Interviewer: The target is a DUF115 domain-containing protein: MVAKNIELEDKHKGQRCFLLGSGPSIKQENLKVLKNEIVFALNNFYVHPDFQEIMSGDVEKYYMTAPIHLPQTEQEWKDWFEDMEQYIPKHTKILFGLNTYKNNTRYILNKYELFNNHQVNWYYTGINTGEYYSFNKKDIKMTNMIWNANTISIYALISAIYMGFDEIYLLGIDHNYVCNQGNQWRFYKEGLHQKNEISRTMKGKSYNQHTFAATGKIFKQYQMLLEKNKIYNCSNTSLLDIFEYANLEKILKKSVN

The starting minibinder is: MSEEDKILRDKLWDKIEFINGQIYELVDQVNNSGSDEEKEELEEEIFELNQIVFSKNQIIDKL

Folding the sequences together gives this model.
């Protein structure tokens, strides 16, 4: 299944890409300017009003989701993938994540006959603590097991590095959960296929205790990707300060030439 | 799929489920450890078990 990923190795050497998250900073950007850029749209990004135009350009377009997980039910995952299938263009290349469970994303897609007419690649990840020691080795191969991550943006960065992108730009990757209790951490409203996400995740724990600890683990994962790849954060309101901040408009003007 | 392939697939999933349980026990030990050296040893064992599970998953995929 992951052996097919050899076709992606160094495919984009000398090129740049843009990773599109669902953080609130996305609202401040004119994303239509990315039509002719290579993009990775992540998780729920298909609900963005400009999604179809962003993905319509005559360049490679990628879509990525994290592996399915608890506490969401099989029905919630099914409804999510059915909705996503209607919006993702056929020319978009999709990267789905496998975990070690029998009832994983592959199981859902096969059971409900989803994405049969889309271009699908798979990445494989194990069970992890989020501590990175076992996976901090320099050789990232998407034809093997990759780092288990606590957020989709890490899987997207791993994929972009494997594909050989020289410059990687982050948009809407804010990690501002520690600043906002409730559902104000995304450009779309709560309840999109993940009802009561916060209350089910907390399970009687302090919101701040949980989110501070989780953000710290995610930032350690980003720190381990801080190597020879040039990774830039185009969101100046993002808490993710491990990567150099950049201005989207200036970057696009420099490359038009 | 042959009856032999179905038996092998089900046996491989049983082994994966057992190993996943072992990994979760080690993950809990990492989370409760105060020693970086102990965490390092535990994570190396977790990596090795994950590699075994990955190899079994590749066999299932070929069935």
């Amino acid at each position: 299944m992951v052996a097919k990923n050899i076709e992606l190795e160094d495919k984009h050497k000398g090129q740049r890409c843009f990773l599109l998250g669902s953080g609130p900073s996305i609202k401040q950007e004119n994303l239509k300017v990315l039509k002719n850029e290579i993009v990775f749209a992540l998780n729920n990004f298909y609900v963005h009003p400009d999604f179809q135009e962003i993905m319509s350009g005559d360049v490679e377009k990628y879509y990525m989701t994290a592996p399915i997980h608890l506490p969401q039910t099989e029905q919630e995952w099914k409804d999510w993938f059915e909705d996503m299938e209607q919006y993702i263009p056929k020319h978009t290349k999709i990267l789905f994540g496998l975990n070690t469970y029998k009832n994983n994303t592959r199981y859902i897609l096969n059971k409900y006959e989803l994405f049969n007419n889309h271009q699908v690649n798979w990445y494989y990840t194990g069970i992890n603590t989020g501590e990175y020691y076992s996976f901090n080795k320099k050789d990232i191969k998407m034809t093997n097991m990759i780092w288990n991550a606590n957020t989709i943006s890490i899987y997207a960065l791993i994929s972009a590095i494997y594909m050989g992108f020289d410059e990687i730009y982050l948009l809407g990757i804010d990690h501002n959960y520690v600043c906002n209790q409730g559902n104000q951490w995304r450009f779309y409203k709560e309840g999109l296929h993940q009802k009561n996400e916060i209350s089910r995740t907390m399970k009687g724990k302090s919101y701040n205790q949980h989110t501070f600890a989780a953000t710290g683990k995610i930032f350690k994962q980003y720190q381990m990707l801080l190597e020879k790849n040039k990774i830039y954060n185009c969101s100046n309101t993002s808490l993710l300060d491990i990567f150099e901040y950049a201005n989207l408009e200036k970057i696009l003007k420099k490359s038009v030439n | 799929m042959s009856e032999e392939d179905k038996i092998l697939r089900d046996k491989l999933w049983d082994k994966i489920e057992f190993i996943n349980g072992q990994i979760y026990e080690l993950v809990d030990q990492v989370n409760n450890s105060g020693s970086d050296e102990e965490k390092e040893e535990l994570e190396e064992e977790i990596f090795e078990l994950n590699q075994i599970v990955f190899s079994k998953n590749q066999i299932i995929d070929k069935l």

Designer: All structures and binding effects here are computed predictions, not measurements.

Interviewer: The first step mutates the binder with K39R/E43H/N57L. Lys39 has no steady partner, Glu43 touches target Tyr133 and Ser134, and Asn57 meets target Tyr124. What happens?

Designer: Predicted binding is stronger, making this the running best, on which new steps build. His43 hydrogen-bonds to target Thr129 and touches its Tyr132, while Arg39 stays free. Leu57 may suit the target's Tyr124 ring better than a polar amide, though no mutation is isolated.

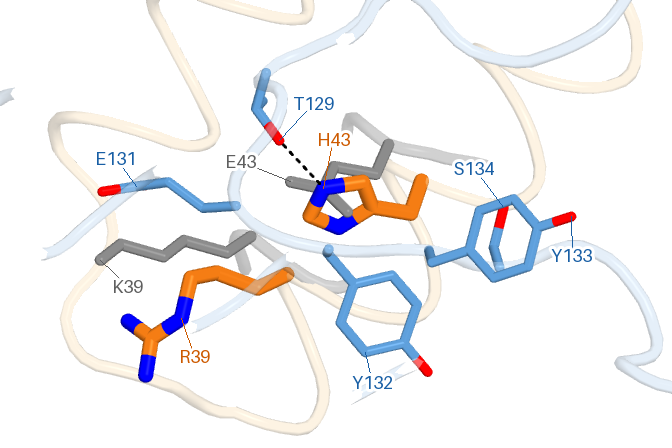
E43H and K39R, old side chains gray and new orange, with target Thr129, Tyr132 and Tyr133 in blue. In every panel, a dashed line is a polar contact in that particular model; the text goes by what most predictions agree on, which may be fewer bonds.

Interviewer: And N20D/Y24H/Q51M? The original residues hydrogen-bond to target Thr100, Tyr101 and Asn144, respectively.

Designer: Predicted binding is far weaker. The binder shifts and Met51 reaches target Met145, but all those hydrogen bonds disappear, which plausibly explains the drop.

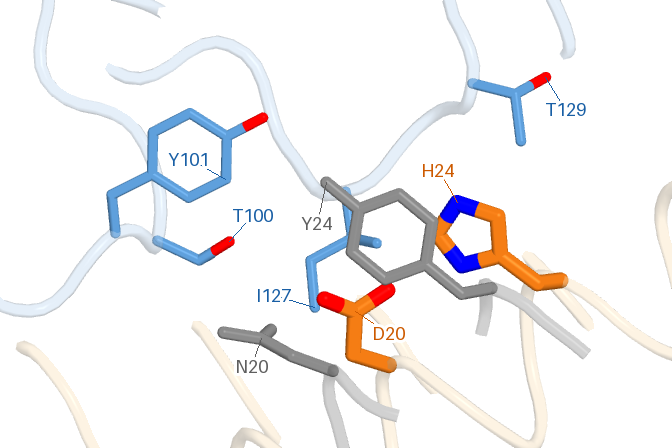
N20D and Y24H with target Thr100, Tyr101 and Ile127.

Interviewer: What about E40Q/N50Q/F54I? Glu40 is free, Asn50 bonds to the target's Ile127 backbone, and Phe54 nestles among target Val2, Tyr124, Asn144 and Met145.

Designer: That is expected to hurt badly. Gln50 keeps the bond, but Ile54 loses target Val2 and Met145. A longer amide and a missing ring may spoil the fit.

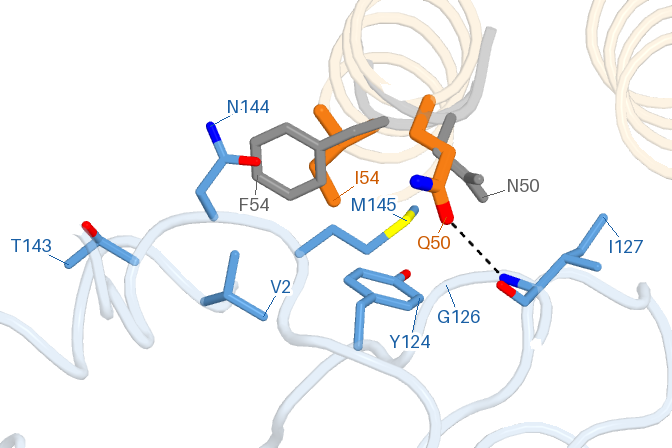
F54I and N50Q with target Val2, Tyr124, Ile127 and Met145.

Interviewer: Next is D10Y/I16L/N20D. Asp10 and Ile16 graze target Lys102 and Thr100, respectively, and Asn20 bonds to that threonine.

Designer: Predicted binding is much weaker, and the binder cannot be placed reliably. N20D is again a suspect, since aspartate lacks asparagine's hydrogen-bond donor.

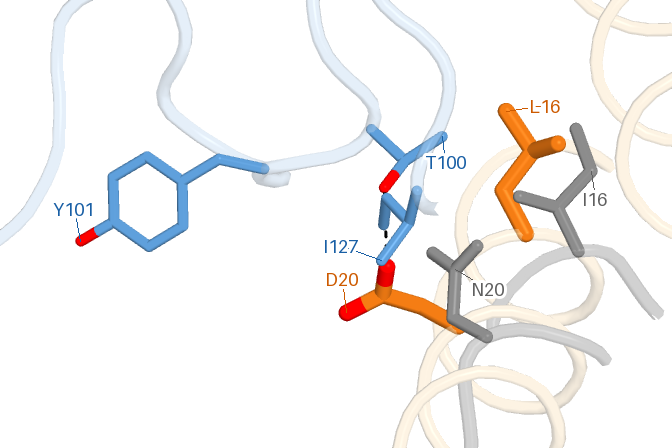
N20D and I16L with target Thr100, Tyr101 and Ile127.

Interviewer: How does Y24R/H43E/F47E fare? Tyr24 and His43 bond to target Tyr101 and Thr129, and Phe47 rests on target Trp147.

Designer: Predicted binding is about the same, so the running best stays. Both hydrogen bonds survive, and binder Glu47 and Glu40 form salt bridges with target Lys138 and Lys137, perhaps offsetting the lost aromatic packing.

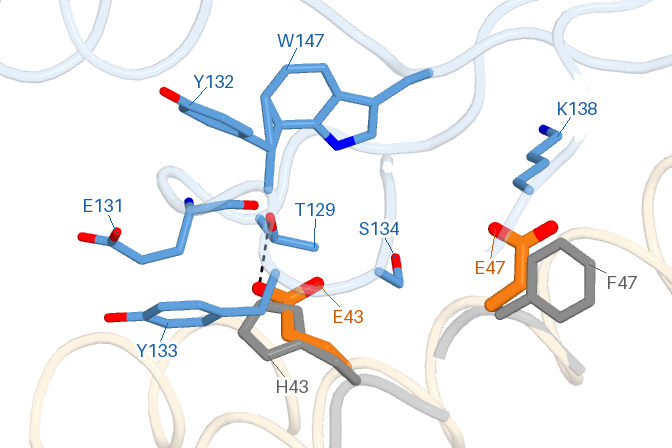
H43E and F47E with target Thr129, Lys138 and Trp147.

Interviewer: And F47V/L57E/D61L? Phe47 and Leu57 lie against target Trp147 and Tyr124, while Asp61 pairs with target Arg106 and bonds to that tyrosine.

Designer: These are expected to hurt greatly. Glu57 hydrogen-bonds to target Asn104 and Tyr124, but Val47 loses contact and Leu61 cannot form a salt bridge. The losses probably outweigh the gains.

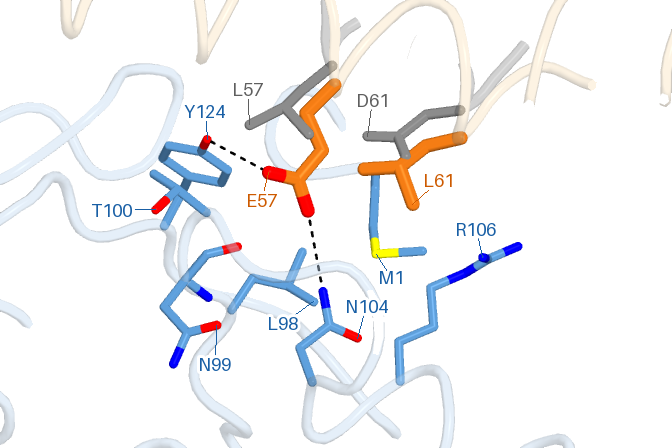
D61L and L57E with target Asn104, Arg106 and Tyr124.

Interviewer: What of E40W/N50W/F54Y? Glu40 has no partner, Asn50 bonds to target Ile127, and Phe54 covers the patch around target Tyr124.

Designer: Binding is predicted to be far weaker. Tyr54 keeps its packing and adds a bond to the target's Thr143 backbone. Trp50 packs broadly but loses the backbone bond, which bulk may not replace.

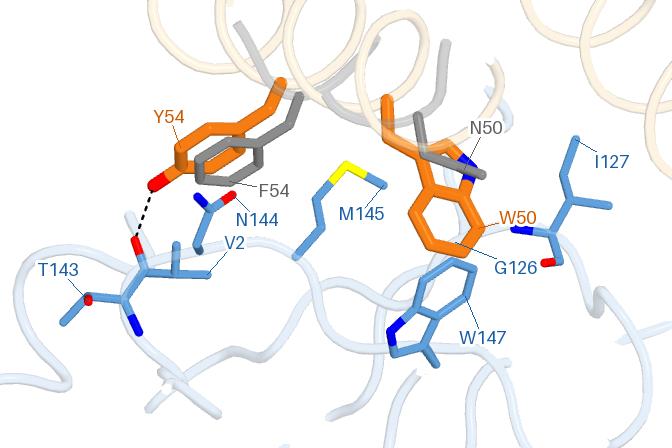
F54Y and N50W with target Ile127, Thr143 and Met145.

Interviewer: Then comes I16S/I23N/F47W. Ile16 brushes target Thr100, while Ile23 and Phe47 contact target Ile127 and Trp147.

Designer: Predicted binding weakens sharply. Ser16 loses touch, Asn23 keeps its partner, and Trp47 moves to target Met145. These contacts don't explain so large a drop.

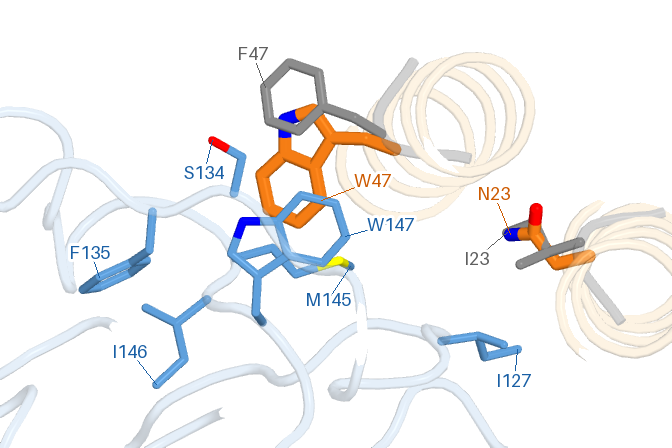
F47W and I23N with target Ile127, Met145 and Trp147.

Interviewer: And I23S/H43N/Q58L? Ile23 touches target Ile127, His43 bonds to target Thr129, and Gln58 has no lasting contact.

Designer: Little change is predicted, and the running best stands. Ser23 and Asn43 preserve those contacts, which may be why, and Leu58 only skims target Val2.

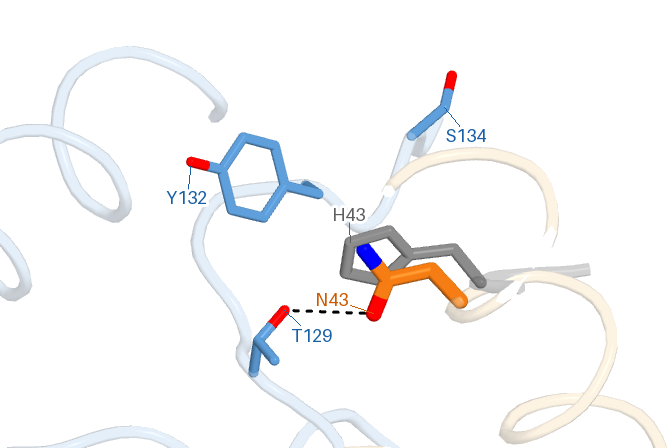
H43N with target Thr129, Tyr132 and Ser134.

Interviewer: What about E17D/I23L/Y24H? Glu17 is free, Ile23 and Tyr24 touch target Ile127, and Tyr24 bonds to target Tyr101.

Designer: They are expected to help, and all three join the running best. Leu23 and His24 retain those contacts, and Asp17 grazes target Tyr101. Binder Asn20, Phe47 and Leu57 gain packing against target Tyr101, Asn136 and Thr100, respectively, suggesting a snugger overall fit.

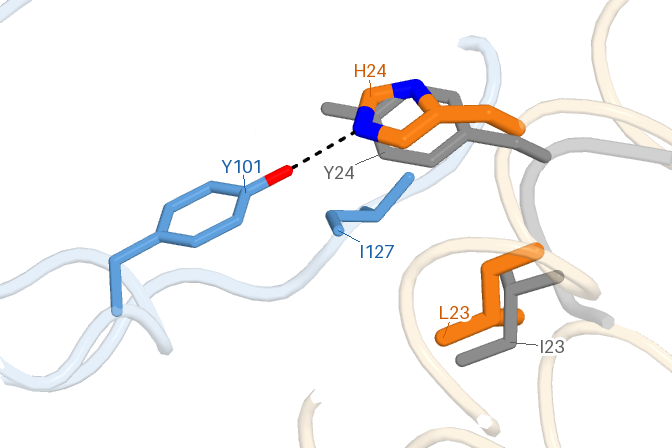
Y24H and I23L with target Tyr101 and Ile127.

Interviewer: Next is W13Y/H43E/N50R. Trp13 lies against target Tyr101 and Lys102, while His43 and Asn50 bond to target Thr129 and Ile127.

Designer: Predicted binding is weaker. Tyr13 keeps its partners, Glu43 meets target Tyr133, and Arg50 pairs with target Asp139. Hydrogen bonds to target Tyr101, Ile127, Thr129 and the Thr100 backbone vanish, probably costing more than the salt bridge returns.

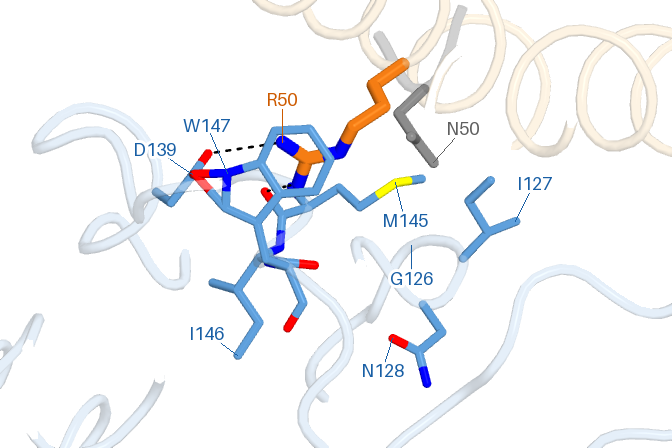
N50R with target Ile127, Asp139 and Ile146.

Interviewer: How about D10E/L23K/H43N? The old residues graze target Lys102, touch its Ile127 and bond to its Thr129, respectively.

Designer: This is expected to hurt. Glu10 gains a salt bridge to that lysine and Asn43 keeps the bond, but Lys23 puts a charge beside hydrophobic target Ile127. That, or binder Phe47 losing its packing, may be responsible.

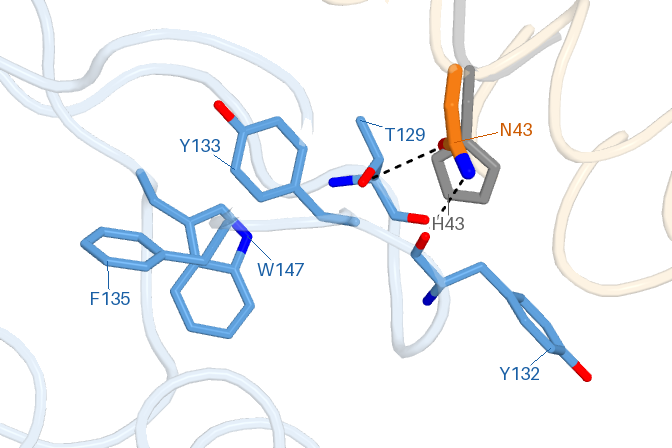
H43N with target Thr129 and Tyr132.

Interviewer: And I46V/F47I/V53M? Ile46 contacts target Asn128, Phe47 now meets target Phe135 and Asn136, and Val53 touches target Thr100.

Designer: The prediction is weaker binding. Val46 shifts to target Thr129 and Met53 adds target Met145, but Ile47 finds no steady partner, so lost ring packing may matter.

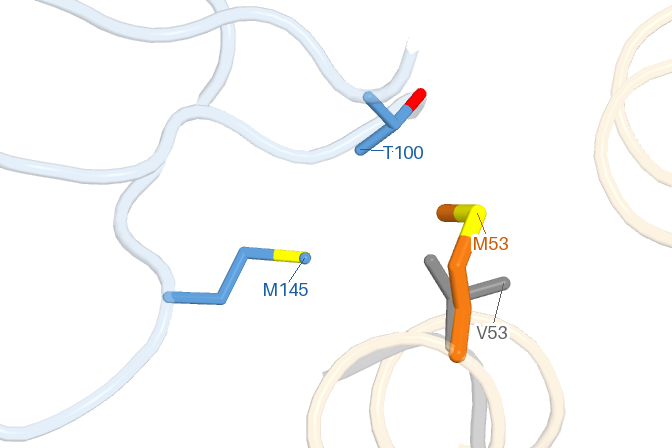
V53M with target Thr100 and Met145.

Interviewer: What does E40D/I46R/F54K do? Glu40 is free, Ile46 touches target Asn128, and Phe54 sits against target Val2, Tyr124, Asn144 and Met145.

Designer: It is expected to hurt severely, and no reliable binding arrangement emerges. Putting charges at two hydrophobic packing positions is a likely cause.

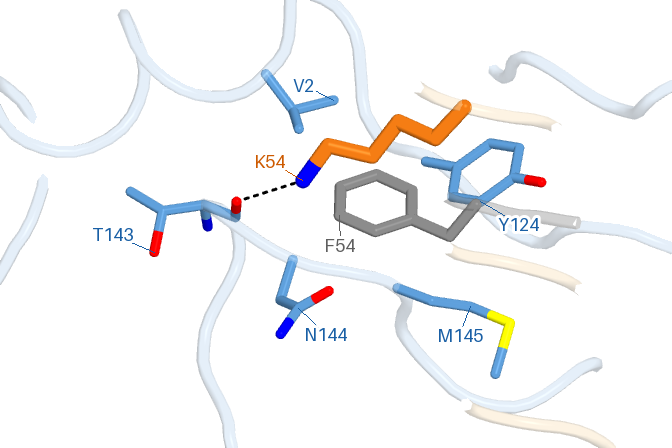
F54K with target Val2, Tyr124 and Met145.

Interviewer: Then I46V/L57I/D61N? Ile46 meets target Asn128, Leu57 spans target Thr100 and Tyr124, and Asp61 pairs with target Arg106.

Designer: Predicted binding comes out weaker. Val46 and Ile57 keep their partners, while Asn61 reduces the salt bridge to a hydrogen bond, suggesting that the charge contributes.

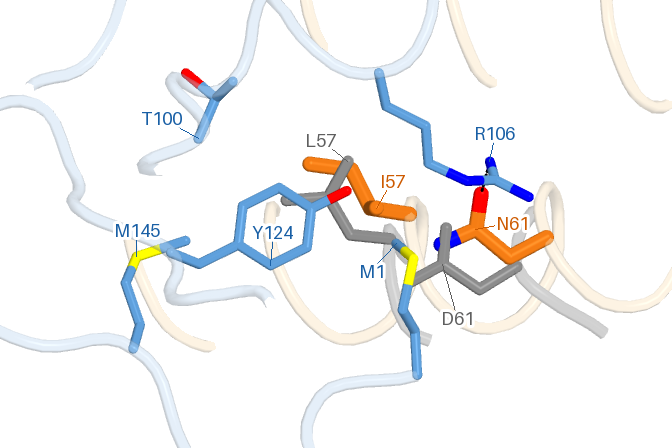
D61N and L57I with target Thr100, Arg106 and Tyr124.

Interviewer: What about L23T/E40N/I46V? Leu23 and Ile46 touch target Ile127 and Asn128, and Glu40 has no partner.

Designer: Weaker binding is expected. Thr23 and Val46 hold those contacts, but binder Phe47 and Leu57 lose some packing. Smaller side chains may seat the helices less well.

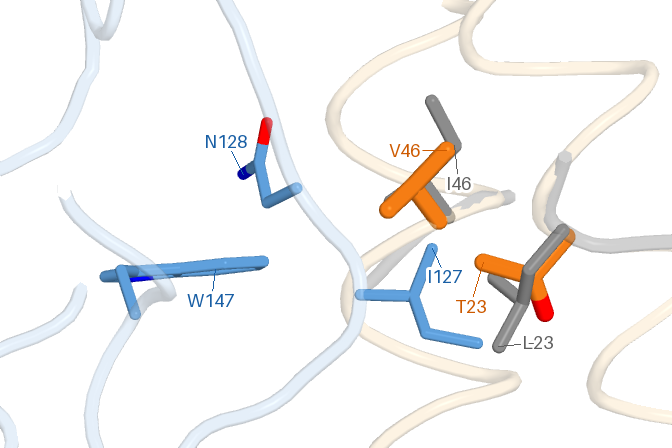
I46V and L23T with target Ile127 and Asn128.

Interviewer: And H24I/V30S/N50M? His24 and Asn50 bond to target Tyr101 and Ile127, and Val30 touches target Thr129.

Designer: The combination is expected to hurt. Met50 still packs, but Ile24 makes only glancing contact and Ser30 has no steady partner. Losing both hydrogen bonds probably contributes.

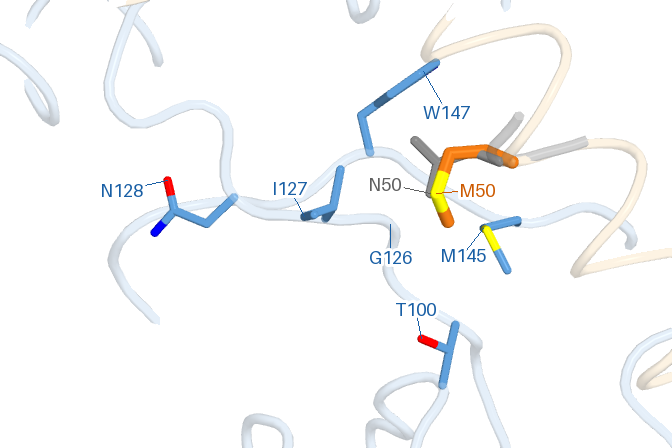
N50M with target Gly126, Ile127 and Met145.

Interviewer: How does E40W/V53H/L57T fare? Glu40 is free, Val53 and Leu57 share target Thr100, and Leu57 also meets target Tyr124.

Designer: Predicted binding is far weaker, with no trustworthy placement of the binder. More polar side chains at 53 and 57 may disrupt a closely packed patch.

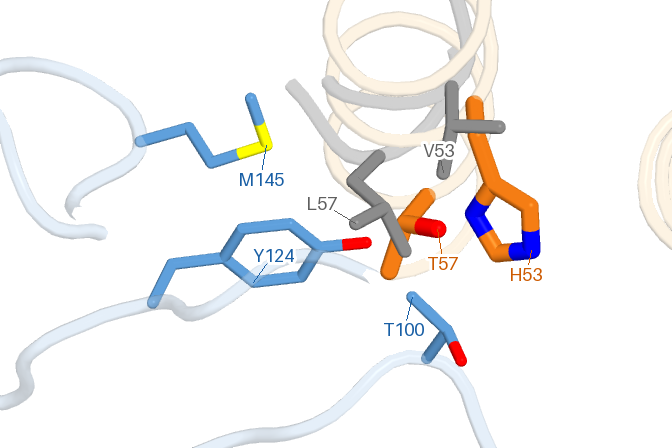
V53H and L57T with target Thr100, Tyr124 and Met145.

Interviewer: Which design is best overall?

Designer: The one carrying E17D/I23L/Y24H/K39R/E43H/N57L, with a confidently modelled interface and far stronger predicted binding than the start: MSEEDKILRDKLWDKIDFINGQLHELVDQVNNSGSDEEREELHEEIFELNQIVFSKLQIIDKL

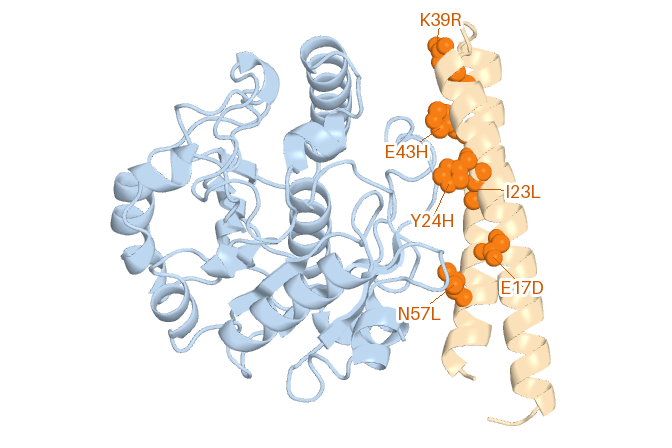
The final complex, with the target pale blue, the binder pale orange and mutated side chains as orange spheres.

Interviewer: What does this target want from a binder?

Designer: Mutations come in groups, so individual preferences are inferences. The predictions favor asparagines at binder positions 20 and 50, hydrogen-bonding to the target backbone at Thr100 and Ile127. They favor hydrophobic Val53, Phe54 and Leu57 across target Thr100, Tyr124 and Met145, and an acidic Asp61 opposite target Arg106.

Around these, binder Trp13 covers target Tyr101 and Lys102, while nonpolar Leu23, Val27, Val30 and Ile46 line the target's loop from Ile127 to Thr129. Binder positions 24 and 43 accept several hydrogen-bonding side chains, and 47 suits phenylalanine or possibly a salt-bridging glutamate.

The predictions disfavor replacing either asparagine, putting charges at binder positions 23, 46, 54 or 57, and removing the charge at 61. Preserving the backbone hydrogen bonds and close packing appears to matter more than adding salt bridges.